Interviewer: How does a binder cover exposed hydrophobic side chains while also suiting the charged groups around them? That is the problem at this site on an ArnR1-like winged helix-turn-helix domain-containing protein from an unclassified Nitrosopumilus.

The target sequence is: MKKAALILDVPVAIPCLSESRLERMDLNVVLRIARHLREDADLGITRLAIVCRMKHTTCKNYLNCMETLGWITHDRCIRLTPEGYRILK

The starting minibinder, 70 residues long, is: MVEKIKEFKKNGVSNEAIMELMAALTNGEGKSPEELAEAMIRVLSKYMGPEEVEKLRDLIKRMVEEYLSQ

Co-folded model of the target and the binder:
């Protein structure tokens, strides 16, 4: 909807980019997730949560936001997109 | 890009602001380098005054250039 884009300086209507969602996301955690995804291409969400030492629900919330931002996909396993590789490299 | 993120942190930019800068960059598919930099400057302006934003303008440009070069 163009109204939502016109209200924001950034042309984003993605819910995870709201102030409260971004305030709750820790960049260090995002970078830790990205590091493990670069090191192991066959991680599912449960294994990723274990290696990142975080609760499954917390990990899922980070992954949902990262997917909305276009930084990961999870069709069979979780993978960095080209954008994710570039921005989190 | 991690090095640019560290530079933002050294200049007192919060994790929250840095995340929003990164989102502006990755969500700006098809925009020129100038358009991307302008969008990121608008993001920073939400968090700090114009003098602080001006000090970081060059870092923003370098971040955009690095992102697009990969």
């Amino acid at each position: 909807m163009k109204k939502a884009a016109l209200i924001l300086d950034v042309p984003v209507a993605i819910p995870c980019l709201s102030e409260s969602r971004l305030e709750r996301m820790d960049l260090n955690v995002v970078l830790r997730i990205a590091r493990h995804l670069r090191e192991d291409a066959d991680l599912g969400i449960t294994r990723l949560a274990i290696v990142c030492r975080m609760k499954h629900t917390t990990c899922k919330n980070y992954l949902n936001c990262m997917e909305t931002l276009g930084w990961i996909t999870h069709d069979r396993c979780i993978r960095l997109t080209p954008e994710g590789y570039r921005i989190l490299k | 890009m991690v090095e640019k993120i560290k530079e933002f942190k050294k200049n007192g930019v919060s994790n929250e602001a840095i995340m929003e800068l990164m989102a502006a960059l990755t969500n700006g598919e098809g925009k020129s380098p100038e358009e991307l930099a302008e969008a990121m400057i608008r993001v920073l302006s939400k968090y700090m005054g114009p003098e602080e934003v001006e000090k970081l303008r060059d870092l923003i440009k370098r971040m955009v250039e690095e992102y697009l070069s990969q």

Designer: Every structure here, and every gain, loss or lack of effect, is computed rather than measured. Each variant is compared with the baseline, the best design so far.

Interviewer: What does K to Q at position 9 of the binder do?

Designer: Predicted binding is far weaker. K9, in helix 1, hydrogen bonds to target N28. Glutamine may be too short to reach, but the variant has no reliable placement to show that.

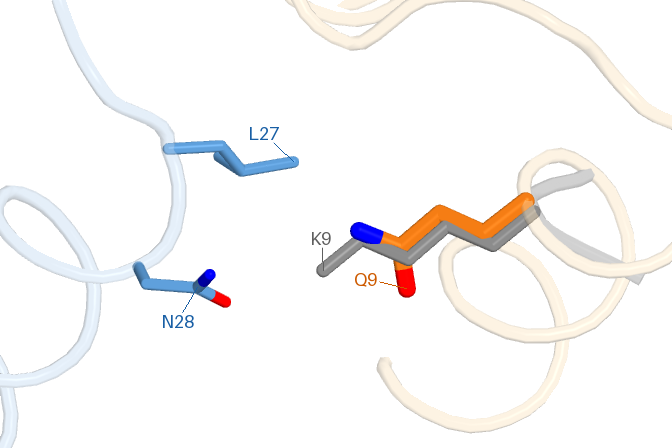
K to Q at position 9, overlaid on the baseline pose near target L27 and N28, with the old side chain gray, the new orange and target residues blue. These views use one predicted model apiece and draw its polar contacts as dashes; some don't hold up in repeat predictions, and the text doesn't count them.

Interviewer: And M to W at position 1?

Designer: Computed binding drops sharply. The terminal methionine rests against target I87 and makes a backbone hydrogen bond with target K89. Tryptophan may be too bulky, though its placement is uncertain.

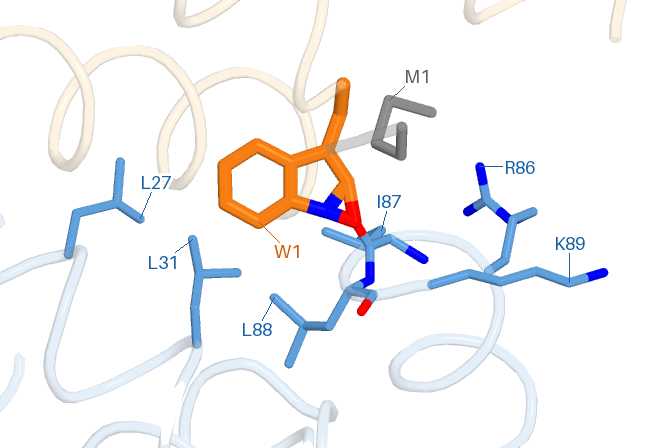
M to W at position 1, near target I87, L88 and K89.

Interviewer: What about E to A at position 16 with N to H at position 27?

Designer: The pair is predicted to boost binding and enters the baseline. Both sit in helix 2. A16 keeps glutamate's contacts with target L22 and E23, removes a negative charge beside E23, and hydrogen bonds to it through the backbone. Position 27 trades target V12 for L69. Reduced repulsion is plausible, but neither change can be credited alone.

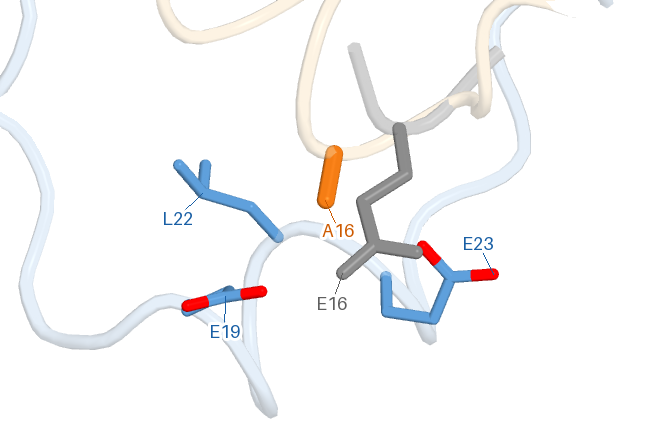
E to A at position 16, near target E19, L22 and E23.

Interviewer: S to Y at position 14, together with Y to M at position 47?

Designer: Predicted binding falls steeply, and no dependable arrangement emerges. The binder's loop residue S14 only grazes target E23, while Y47 in helix 3 lies against target E19. Either change could be responsible.

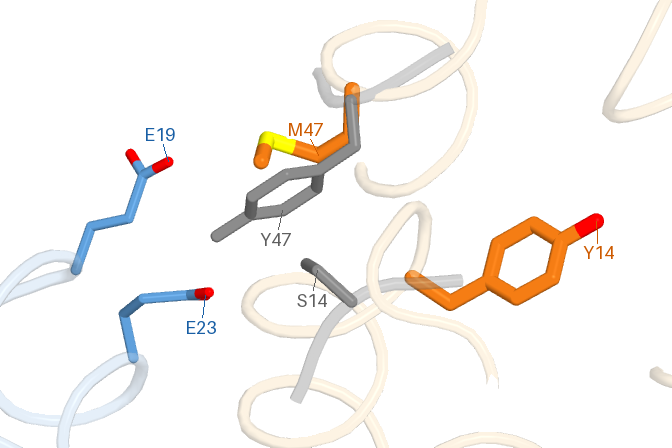
S to Y at position 14 and Y to M at position 47, overlaid on the baseline pose near target E19 and E23.

Interviewer: How does A to S at position 16 fare?

Designer: Computed binding goes down. Serine still meets target E23 but loses the backbone hydrogen bond and the contact with target L22, which may prefer a nonpolar neighbor. Binder K46 gains a salt bridge with target E19, but binder E20 also approaches that like charge.

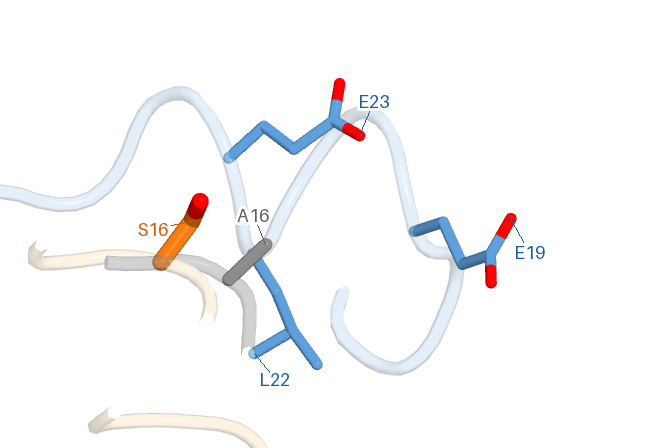
A to S at position 16, beside target E19, L22 and E23.

Interviewer: And L to M at position 25?

Designer: It is predicted to diminish binding greatly. Leucine in helix 2 presses against target I87, which methionine hardly brushes. The branched shape probably fits better.

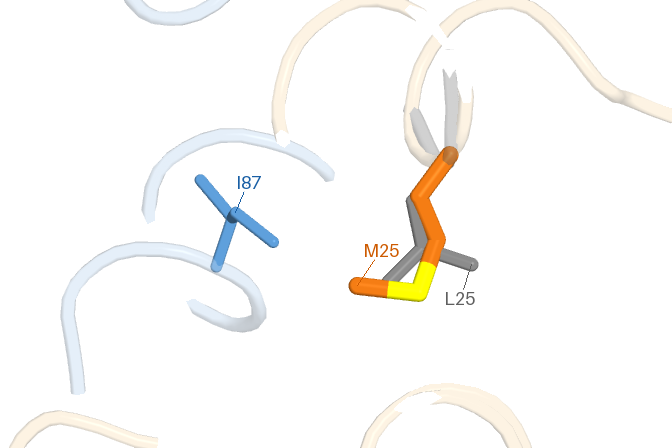
L to M at position 25 near target I87, with the old binder overlaid on the new pose.

Interviewer: What follows from M to D at position 22?

Designer: Predicted binding is much weaker, with no trustworthy placement. M22, in helix 2, contacts target L27, W71 and I87. Burying a carboxylate among those hydrophobic groups is probably costly.

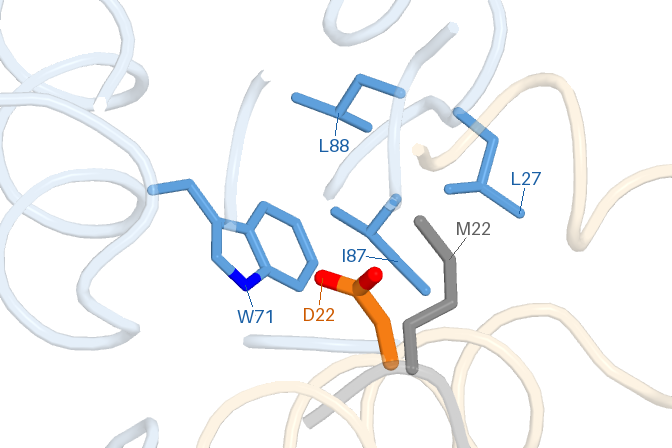
M to D at position 22, overlaid on the baseline pose near target L27, W71 and I87.

Interviewer: Y to W at position 67?

Designer: Computed binding is essentially unchanged, so tyrosine stays. Either ring, projecting from helix 4, lies against target R86 and I87. A backbone hydrogen bond to R86 replaces the tyrosine's, suggesting that the hydroxyl is dispensable.

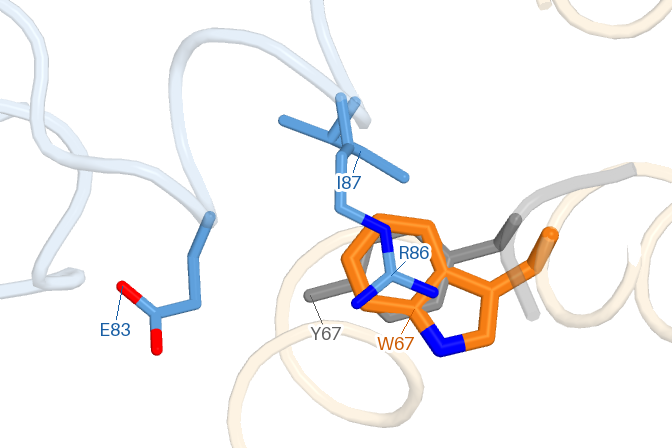
Y to W at position 67, near target E83, R86 and I87.

Interviewer: And Y to T at position 67?

Designer: Computed binding goes far down. Threonine scarcely reaches target R86 and I87. Binder L25 and T26 also lose I87, and H27 loses target L69, despite new contacts for binder I5 and N15. A large ring seems to keep this side seated.

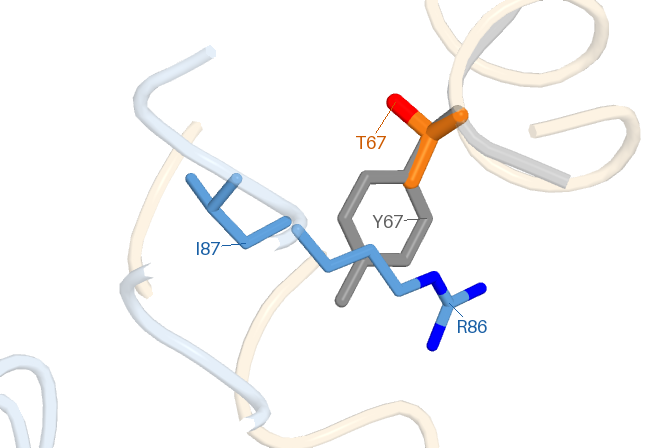
Y to T at position 67 near target R86 and I87, with the old binder overlaid on the new pose.

Interviewer: What about Y to F at position 47 plus Q to E at position 70?

Designer: Together they are predicted to diminish binding. F47 largely loses contact with target E19. At the binder's end, E70 still touches target R86 but lacks glutamine's hydrogen bond to its backbone. Both changes remove a hydrogen bond donor, and their effects cannot be separated.

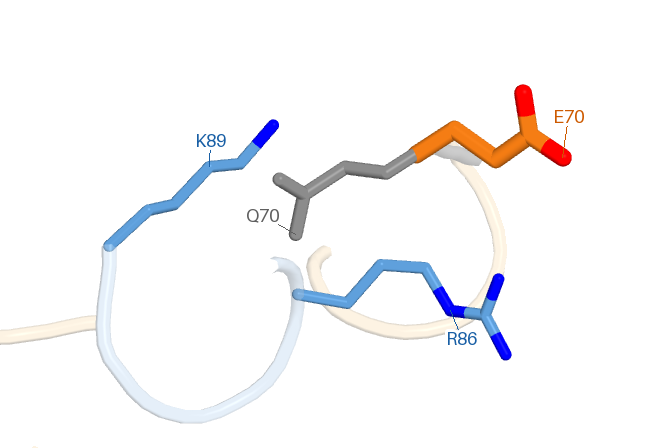
Q to E at position 70, near target R86 and K89.

Interviewer: E to D at position 20?

Designer: Predicted binding is weaker. Glutamate in helix 2 only skims target L22, and aspartate makes no lasting contact. Binder A16 loses its hydrogen bond to target E23, but these contacts explain little.

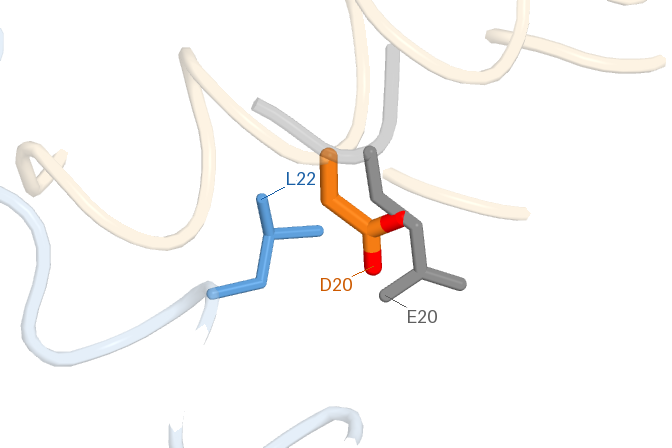
E to D at position 20, near target L22.

Interviewer: How about Q to R at position 70?

Designer: Computed binding falls heavily. The hydrogen bond and packing with target R86 disappear, leaving two positive charges close together, where they probably repel.

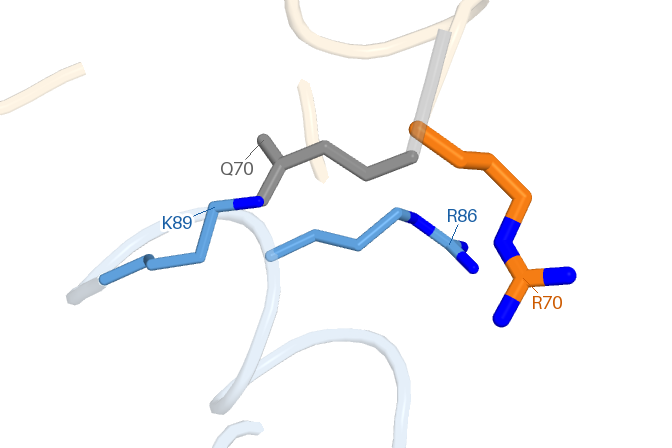
Q to R at position 70, beside target R86 and K89.

Interviewer: And N to T at position 15 with E to D at position 20?

Designer: Predicted binding is far weaker, and the placement is unreliable. In the baseline, N15 of helix 2 rests on target L27. D20 is less damaging alone, so threonine probably adds to the loss.

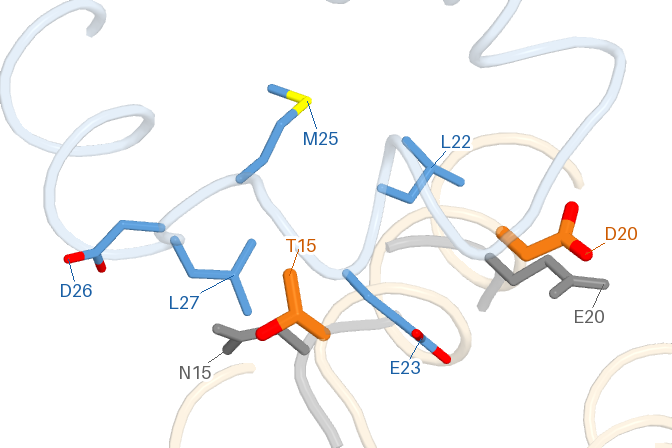
N to T at position 15 and E to D at position 20, near target L22, D26 and L27.

Interviewer: M to F at position 22?

Designer: This is predicted to diminish binding severely, leaving no credible arrangement. Hydrophobicity alone seems insufficient: the space among target L27, W71 and I87 may need methionine's flexibility too.

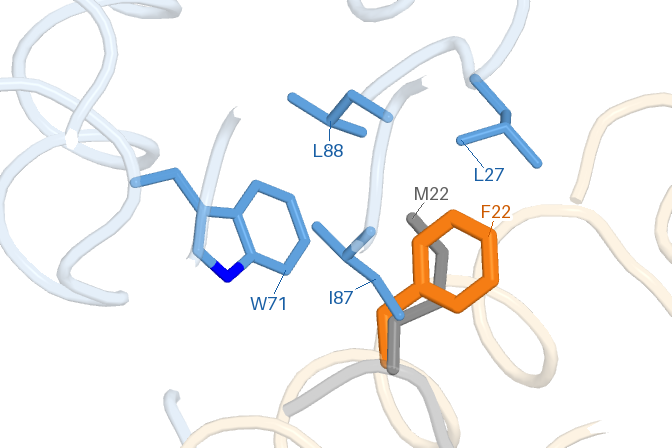
M to F at position 22, near target L27, W71 and I87.

Interviewer: What does N to D at position 15 do?

Designer: Computed binding goes up, and D15 joins the baseline. It keeps the contact with target L27 and adds a hydrogen bond to that residue's backbone. Carboxylates are good acceptors for backbone NH groups, which may outweigh the nearby negative charge of target D26 and the loss of binder A16's hydrogen bond.

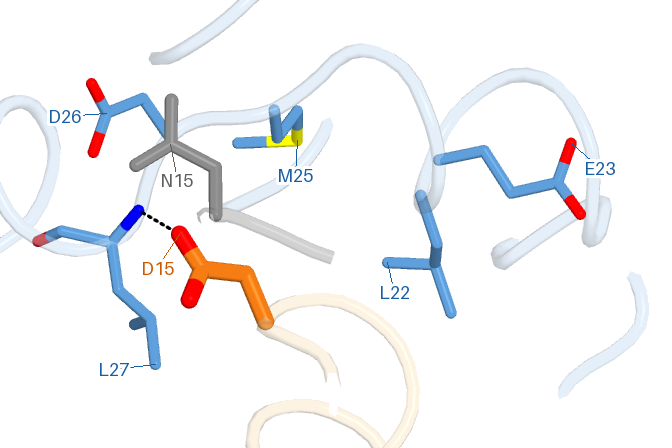
N to D at position 15, near target M25, D26 and L27.

Interviewer: And E to R at position 20?

Designer: Predicted binding is stronger, so R20 is carried forward. Where glutamate has no stable partner, arginine forms a salt bridge with target E19, hydrogen bonds to the backbone of target L17 and lies along target L22. Length and positive charge both seem useful. Binder K9 also regains its bond to target N28.

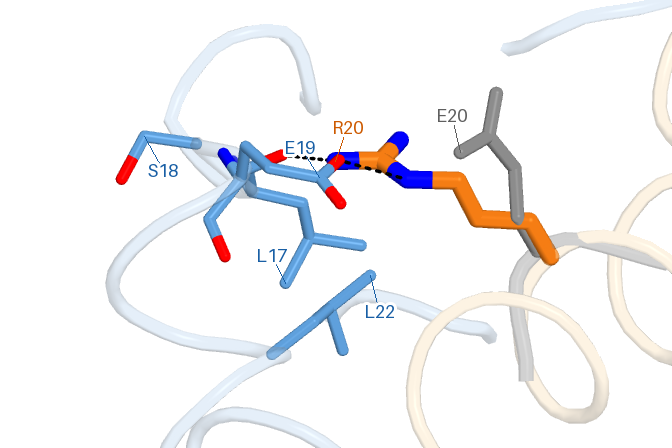
E to R at position 20, near target L17, E19 and L22.

Interviewer: H to Q at position 27?

Designer: Computed binding holds about level, and histidine remains. It sits against target P11 and L69, whereas glutamine only brushes target V12, T68 and L69. That packing apparently contributes little.

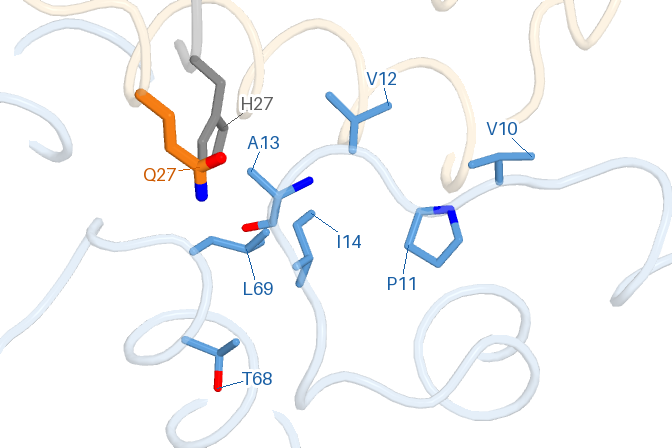
H to Q at position 27, near target P11, V12, T68 and L69.

Interviewer: What about M to S at position 19?

Designer: Predicted binding weakens. Methionine in helix 2 spans target L22, M25, L27 and W71. Serine just grazes the first three, probably leaving hydrophobic surface uncovered, and binder I5, K9 and A16 lose contacts too.

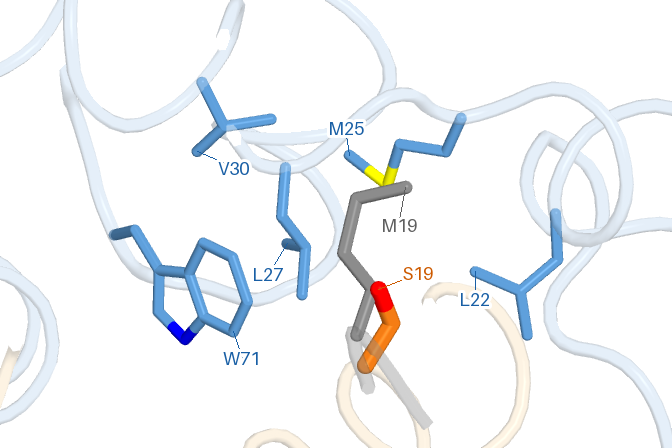
M to S at position 19, near target L22, M25, L27 and W71.

Interviewer: And A to I at position 23 with L to F at position 25?

Designer: Computed binding goes down sharply. In helix 2, I23 meets target L69, which alanine hardly reaches, and F25 retains target I87. However, binder T26 loses its packing against target W71 and I87, and K9 its bond to target N28, despite gains at binder V2 and Y67. Extra bulk from either change may shift the helix.

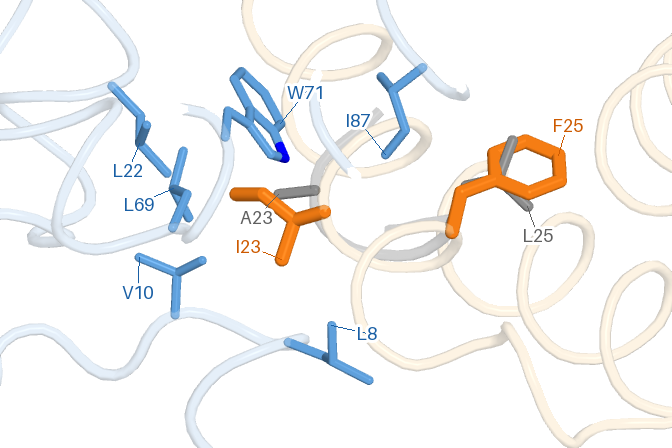
A to I at position 23 and L to F at position 25, near target L69, W71 and I87.

Interviewer: Which design is best overall?

Designer: The one carrying D15, A16, R20 and H27, with a confidently modelled interface and far stronger predicted binding than the start.

Its sequence is: MVEKIKEFKKNGVSDAAIMRLMAALTHGEGKSPEELAEAMIRVLSKYMGPEEVEKLRDLIKRMVEEYLSQ

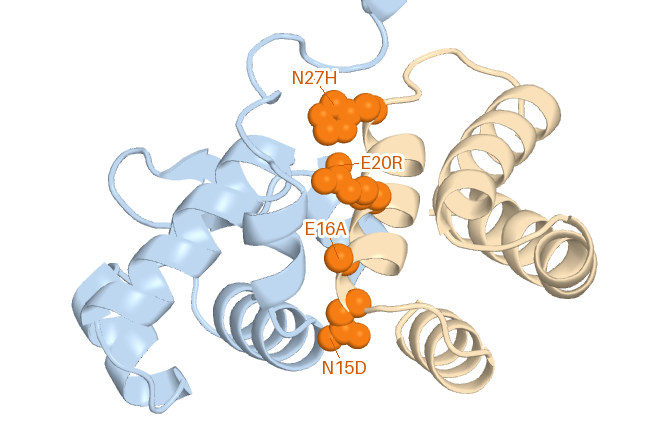
The final complex, with the target pale blue, the binder pale orange and side chains that differ from the start as orange spheres.

Interviewer: So what does this target want from a binder?

Designer: The predictions favor a closely fitted hydrophobic center on helix 2: flexible M19 and M22 against target L27 and W71, and branched L25 against target I87. An aromatic ring at binder position 67 covers target R86 and I87.

Around that center, they favor an acceptor at position 15 for the backbone of target L27, a long positive side chain at 20 for target E19, and alanine over serine at 16. They also support keeping binder M1, K9 and Q70, while position 27 accepts histidine or glutamine. They disfavor small polar or charged residues in the center, rings at 1 or 22, a short side chain at 67, and positive charge beside target R86.